The starting design is a 125-residue nanobody (VHH) set against a bacterial DUF4019 domain-containing protein. Every structure and every change in binding described here is a computed prediction, not a measurement.

Target sequence: MLIAGMFVLAGCSAGKDLPLAEQGVTDFHKKLDAGQFDALYAAAGDDLKRSATAATWDQLLAAVHRKLGAFKSGSSAGWNDNFTPSGHFLYLNYASDYERGKAQENFAFRITGGKALLVGYHVNSDALILN

Starting nanobody: QVQLQESGGGLVQPGGSLRLSCAASGLTSRIQNYGWFRQAPGKEREFVAMILLLIDSTDYADSVKGRFTISRDNGKNTVYLQMDSLKPEDTAVYYCAATKRVVAVGRIPGNYESWGQGTQVTVSS

A model of the two together, with the target as the first chain:
Amino acid sequence: MLIAGMFVLAGCSAGKDLPLAEQGVTDFHKKLDAGQFDALYAAAGDDLKRSATAATWDQLLAAVHRKLGAFKSGSSAGWNDNFTPSGHFLYLNYASDYERGKAQENFAFRITGGKALLVGYHVNSDALILN
Amino acid sequence: QVQLQESGGGLVQPGGSLRLSCAASGLTSRIQNYGWFRQAPGKEREFVAMILLLIDSTDYADSVKGRFTISRDNGKNTVYLQMDSLKPEDTAVYYCAATKRVVAVGRIPGNYESWGQGTQVTVSS
Repeated sequence: MLIAGMFVLAGCSAGKDLPLAEQGVTDFHKKLDAGQFDALYAAAGDDLKRSATAATWDQLLAAVHRKLGAFKSGSSAGWNDNFTPSGHFLYLNYASDYERGKAQENFAFRITGGKALLVGYHVNSDALILN
Repeated sequence: QVQLQESGGGLVQPGGSLRLSCAASGLTSRIQNYGWFRQAPGKEREFVAMILLLIDSTDYADSVKGRFTISRDNGKNTVYLQMDSLKPEDTAVYYCAATKRVVAVGRIPGNYESWGQGTQVTVSS
């Protein structure tokens, strides 16, 4: 059945890829707190490396870490699974609590070969403006 | 809500220069990234340049690197694109874009929440 094939494809993507990406978010927050920005860059997908240098990435995350303080907790606020001609991308949205304020964080992962590679990071927080 | 207004487009000879301006109004104190994009007839909108205000970092498409410079006026909520050594391939409508998010990878149009209406740049001999 054509409908059964489409259901299996959608279920497989949500069932396997989302936990990989969520573990990527957990790893991101641990390394951000530890100041291990170079490790995040090294493990990132090529999309991110082509768009930002390691030095710019370090400066960005150092500023985020300084202004927000330590990560405390976060909860998923939704996700979007996107198949495009350029690749398979999974976007995760988090409502996060940091030492110095709340943040909305958006993560983009390229899904390839059973891996979720970080290819984008966005953050919005009043703490980034007020400090 | 942020409103963006481009200006400074026009007709110029190859090798010439233009300076585009993007004036932001509204809730501008929350803007974290500005981008310039362009769209030539029959082509997709493409990235030109970006500035991330949090760390005053800039990024450029390879096709314009060394010829174009993005900058800002801290006192006027205005972002500029200085375009030097212009080529016919630079002919396009140029769009200013802005977002309140800190965007580590600012090359994708979908990363930007606000857009101007565009200004035409024509480079012809």

Residues are numbered sequentially along each chain, not by an antibody scheme. The binder's CDR3 runs alongside a target strand, where Val102 and Ala104 form backbone hydrogen bonds with the target's Val123 and Tyr121 and rest against its Leu60 and Trp57. The binder's Val103 and Asn111 both meet target His122. In CDR2, Leu52, Leu54 and Ile55 cover a target helix from Gln59 to Lys67. In CDR1, Arg30 forms a salt bridge with target Asp126 and lies against Ile129.

Round 1 tests L54Y, and with this mutation the modelled complex seems more loosely bound. The binder's Leu54 fits against Ala63 and Lys67 on the target helix. The tyrosine variant cannot be placed with confidence, so its contacts are unknown, though a rigid ring may be too bulky here. The starting design remains the current lead.

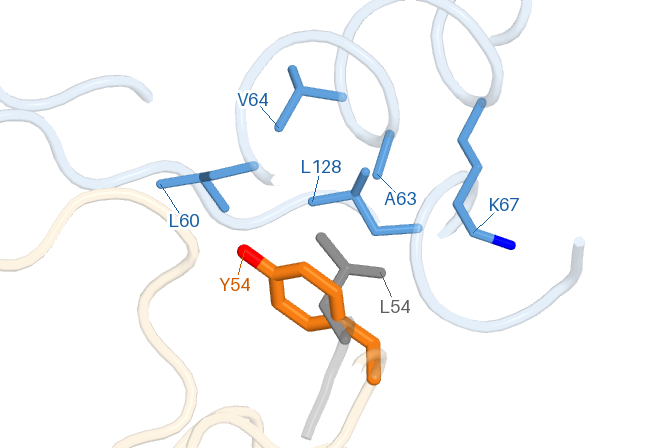
L54Y laid onto the earlier pose, with the old side chain gray, the new one orange, and target Leu60, Ala63, Val64, Lys67 and Leu128 blue. These views use one predicted model apiece and draw its polar contacts as dashes; the text counts only contacts that most of the models share.

Round 2 introduces R101E+V105A in CDR3, and the predicted complex appears more stable than the current lead. The binder's Arg101 only grazes the target, whereas Glu101 hydrogen-bonds to target Asn106 and His122 and rests against the histidine. Ala105 gives up most of valine's contact with target Leu48 and Ser51. The new hydrogen bonds are a plausible source of the gain, but this round cannot separate the mutations. Both are carried forward.

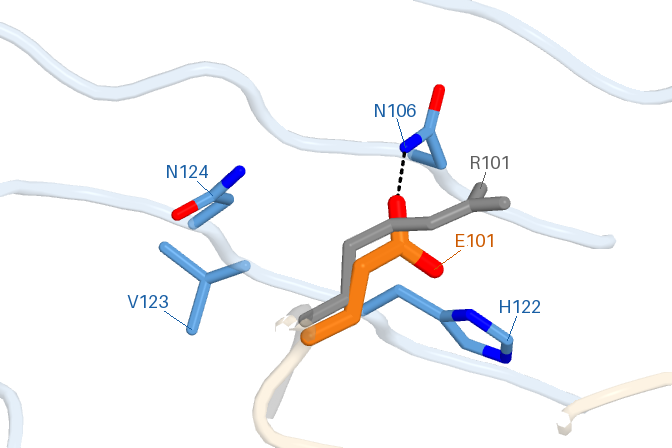
R101E beside target Asn106, His122, Val123 and Asn124.

Round 3 makes the reversion E101R, which is predicted to leave the binder inferior to the current lead. Arginine still lies against target His122 but loses the hydrogen bonds, and a new bond from binder Ser57 to target Thr56 does not compensate. This isolates the value of glutamate, whose shorter, hydrogen-bond-accepting side chain probably suits the histidine better. Glu101 stays.

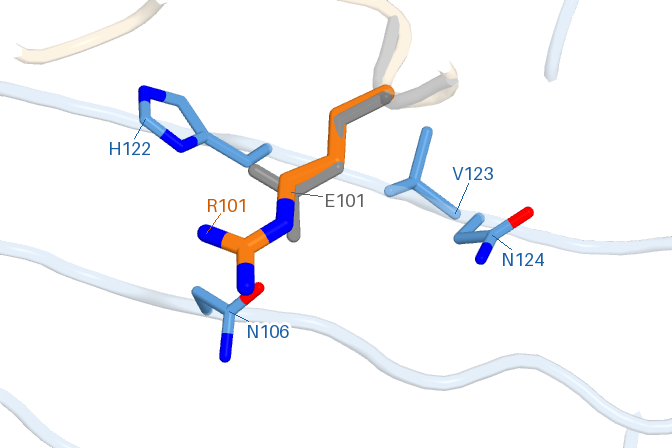
E101R beside target Asn106, His122, Val123 and Asn124.

Round 4 adds R30K+A105I, which should leave predicted binding about the same. The binder's Lys30, also positive, preserves the salt bridge to target Asp126 and the contact with Ile129. Ile105 reaches target Leu48 and Ser51, but the binder's Leu52 and Val102 ease off target Leu60, and Glu101 no longer nestles against His122. Gains and losses may cancel, and neither mutation is kept.

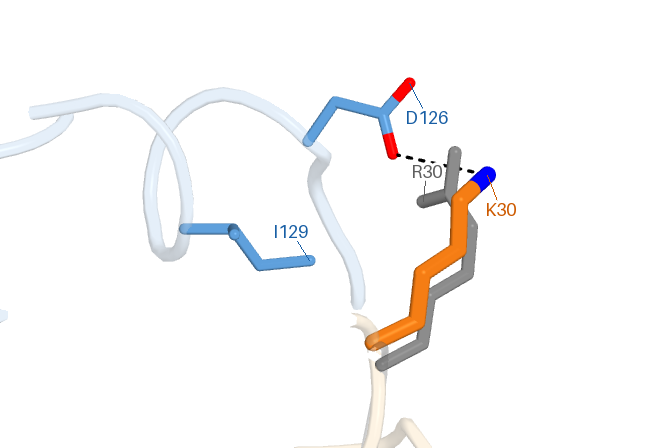
R30K with target Asp126 and Ile129.

Round 5 tests G106Y, and the modelled complex seems far more tightly bound. Glycine at this CDR3 position has no steady contact with the target. Tyrosine lies against target Ala52 and Thr56, hydrogen-bonds to the backbone of Thr53, and pairs its own backbone with that of Ser51. The binder's Arg107 also gains a backbone bond to Ser51, and Ala104 settles against target Tyr121. Replacing a flexible glycine probably steadies the loop while the ring covers unused surface. Tyr106 joins the current lead.

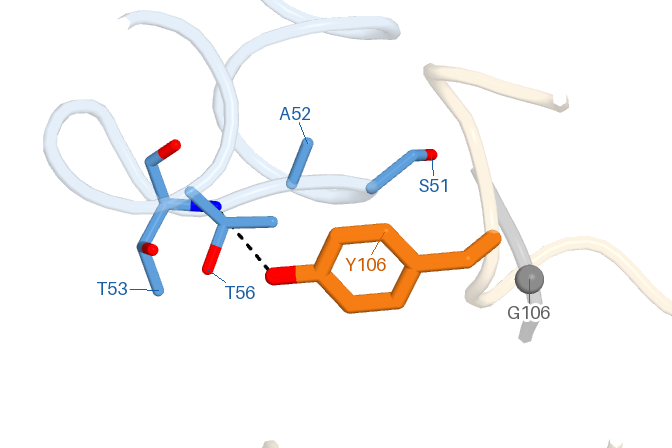
G106Y with target Ser51, Ala52, Thr53 and Thr56.

Round 6 introduces R107M, and the predicted complex appears about as stable as the current lead. Methionine keeps arginine's backbone bond and close fit with target Ser51, and binder Tyr106 gains a hydrogen bond to target Thr53. A long neutral side chain apparently serves as well as a long charged one. Arg107 is retained.

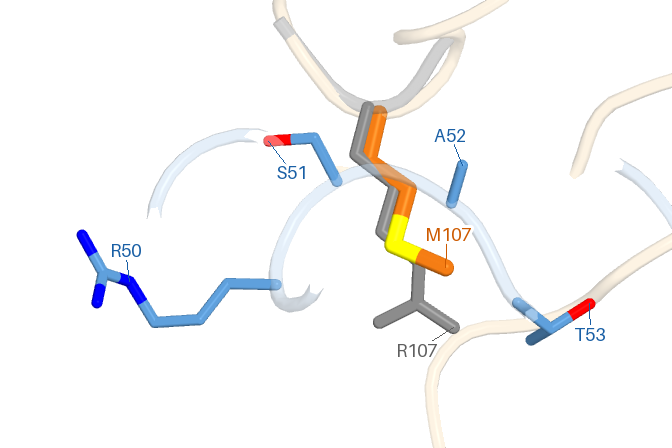
R107M with target Arg50, Ser51, Ala52 and Thr53.

Round 7 combines R30Q+R107Y, which is predicted to make the binder far inferior to the current lead. The neutral Gln30 loses the salt bridge to target Asp126 and only brushes Ile129, while Tyr107 preserves the contacts with target Ser51. The lost charge pair is the likelier cause, although neither mutation is tested alone. Both are dropped.

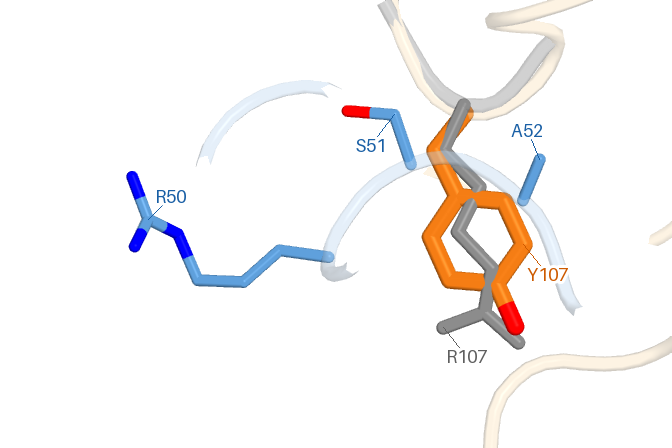
R107Y with target Arg50, Ser51 and Ala52.

Round 8 adds K100H+V103H in CDR3, and binding is expected to be much weaker. The binder's Lys100 has a faint contact with target Asn124, which His100 lacks. His103 lies against target His122 as valine does, but binder Asn111 loses both its hydrogen bond and its close fit to that residue. A larger, polar ring at 103 may displace Asn111, though position 100 could share the blame. The current lead stands.

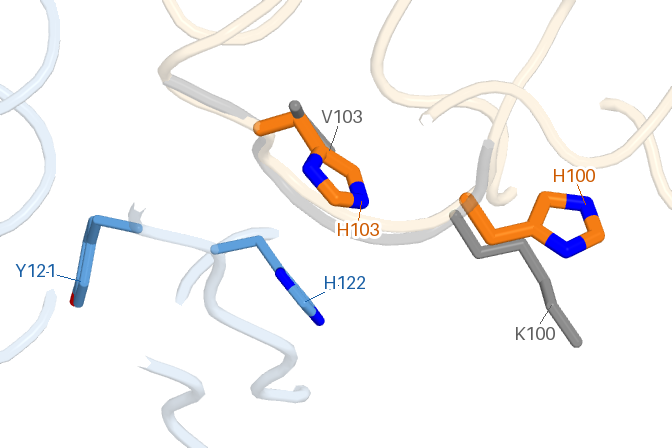
K100H+V103H with target Tyr121 and His122.

Round 9 tests V103I, and the modelled complex seems just as tightly bound. Isoleucine, branched and nonpolar like valine, rests on target His122 in the same way, and its extra carbon finds no new partner. Val103 stays.

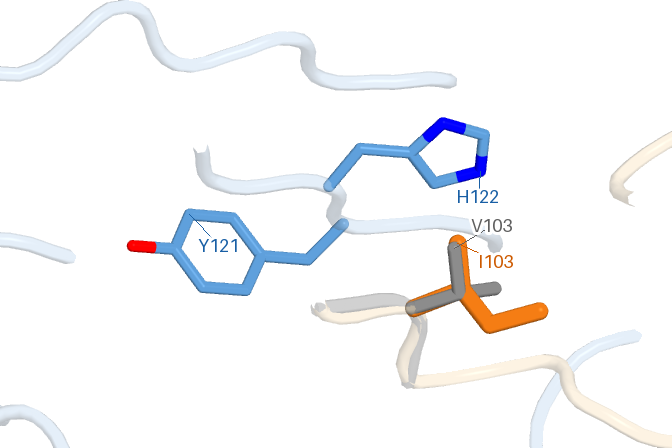
V103I with target Tyr121 and His122.

Round 10 introduces L52Y in CDR2, and the predicted complex appears more stable than the current lead. Both side chains sit against target Leu60, and the new contacts arise elsewhere. The binder's Arg30 hydrogen-bonds to target Asn124, Glu101 closes against that same residue, and binder Ser57 hydrogen-bonds to target Gln59. The larger ring may adjust how the whole nanobody is seated. Tyr52 is carried forward.

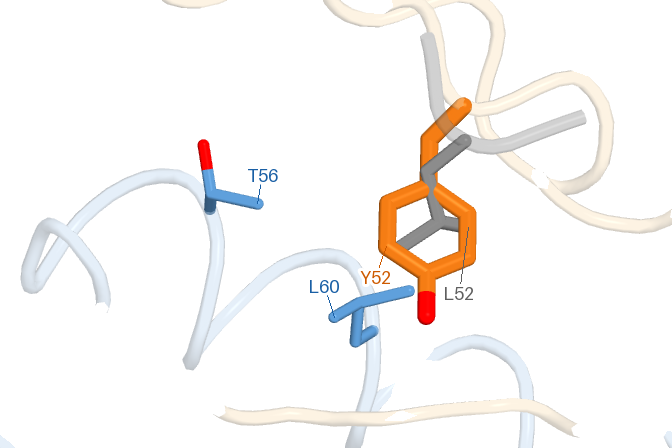
L52Y with target Thr56 and Leu60.

Round 11 tries I31Y in CDR1, which is predicted to give a poorer binder than the current lead. Ile31 just reaches target Leu130, whereas tyrosine finds no lasting partner, and binder Leu54 loses its contact with target Ala63. The added bulk may disturb the neighbouring CDR2 loop. Ile31 is retained.

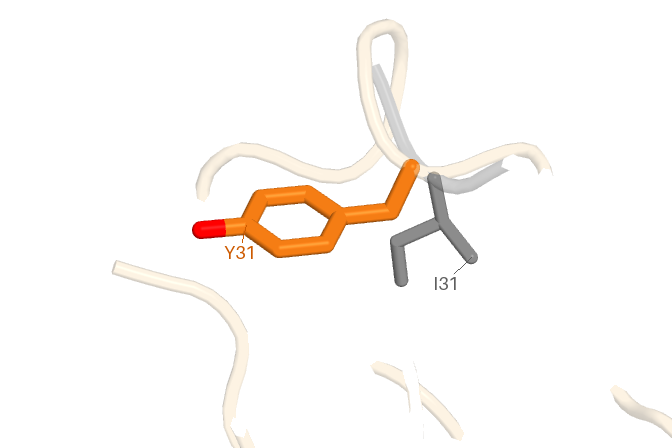
I31Y, with no target residue close enough to be drawn.

Round 12 adds A105I alone, and binding is expected to be much weaker. The binder's Ala105 skims target Leu48, Ser51 and Val119, while isoleucine presses against Leu48, Ser51 and Gly120. However, binder Arg30 and Glu101 both lose their hold on target Asn124. As in round 4, more contact here accompanies losses elsewhere, which suggests that bulk shifts the binder. That earlier round shows no net penalty, so the cost probably depends on the rest of the sequence. Ala105 stays.

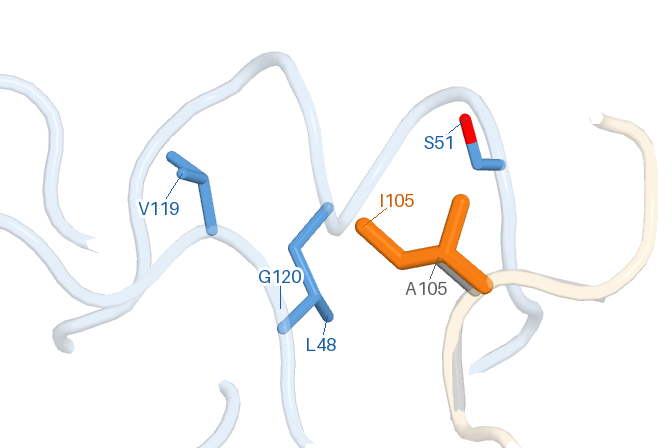
A105I with target Leu48, Ser51, Val119 and Gly120.

Round 13 tests D59G in CDR2, and the modelled complex seems far more loosely bound. The binder's Asp59 scarcely meets target Thr53, glycine makes no steady contact, and binder Glu101 slips away from target Asn124. These small changes do not explain so large an effect, though glycine may loosen the backbone. Asp59 is kept.

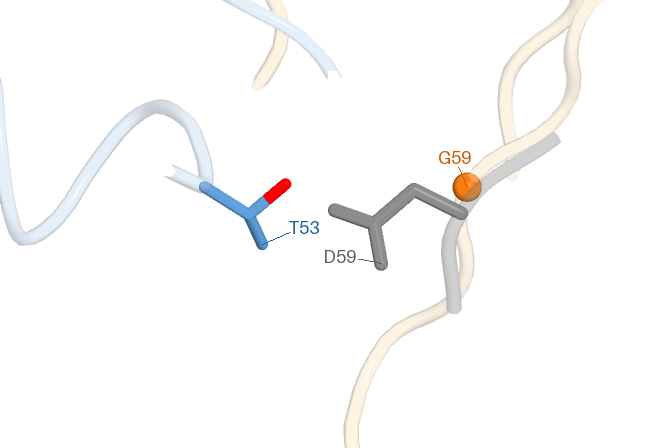
D59G with target Thr53.

Round 14 introduces S57F+E101L, and the predicted complex appears much less stable than the current lead. The binder's Ser57 and Glu101 hydrogen-bond to target Gln59 and His122, respectively, which neither nonpolar side chain could do. No reliable pose emerges for the variant, so this explanation is tentative and the loss cannot be assigned to either mutation. Both are discarded.

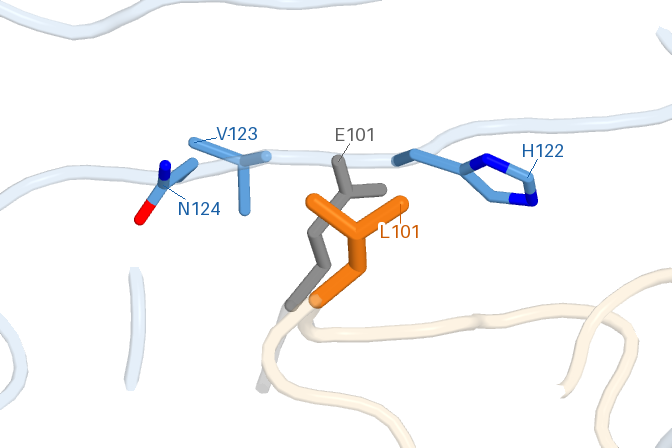
E101L with target His122, Val123 and Asn124.

Round 15 tries R107S, which is predicted to make the binder far inferior to the current lead. Serine keeps the contacts with target Ser51 and even adds a hydrogen bond to its backbone, yet binder Arg30 and Glu101 disengage from target Asn124. Since methionine is tolerated here, lost length is a more plausible cause than lost charge, though the local contacts do not show why. Arg107 stays.

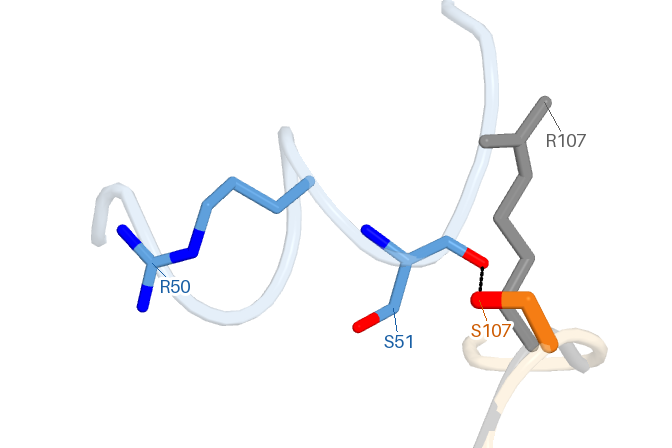
R107S with target Arg50 and Ser51.

The best design is therefore the one from round 10, carrying L52Y+R101E+V105A+G106Y. It is predicted to bind far better than the starting nanobody, and its interface is modelled with confidence.

Final sequence: QVQLQESGGGLVQPGGSLRLSCAASGLTSRIQNYGWFRQAPGKEREFVAMIYLLIDSTDYADSVKGRFTISRDNGKNTVYLQMDSLKPEDTAVYYCAATKEVVAAYRIPGNYESWGQGTQVTVSS

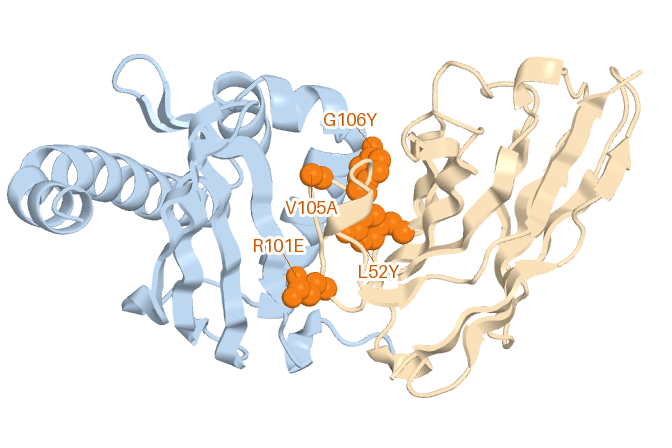
The whole final complex, with the target pale blue, the binder pale orange and the side chains that differ from the start as orange spheres.

Against this target, the predictions favor a CDR3 that pairs its backbone with the target strand through Val102 and Ala104, and with target Ser51 through positions 106 and 107. They favor tyrosine at 106, a long side chain such as arginine or methionine at 107, and glutamate at 101, valine or isoleucine at 103 and Asn111 gathered around target His122. In CDR2, Tyr52, Leu54 and Ile55 cover the target helix, while a positive residue at binder position 30 pairs with target Asp126.

The predictions disfavor tyrosine at binder positions 31 and 54, glycine at 59, serine at 107 and, in the final sequence, isoleucine in place of the small Ala105. Paired mutations also argue, less directly, against removing the charge at 30, placing histidines at 100 and 103, or making 57 and 101 nonpolar. An added local contact seems worthwhile only when the contacts around target His122 and Asn124 survive it.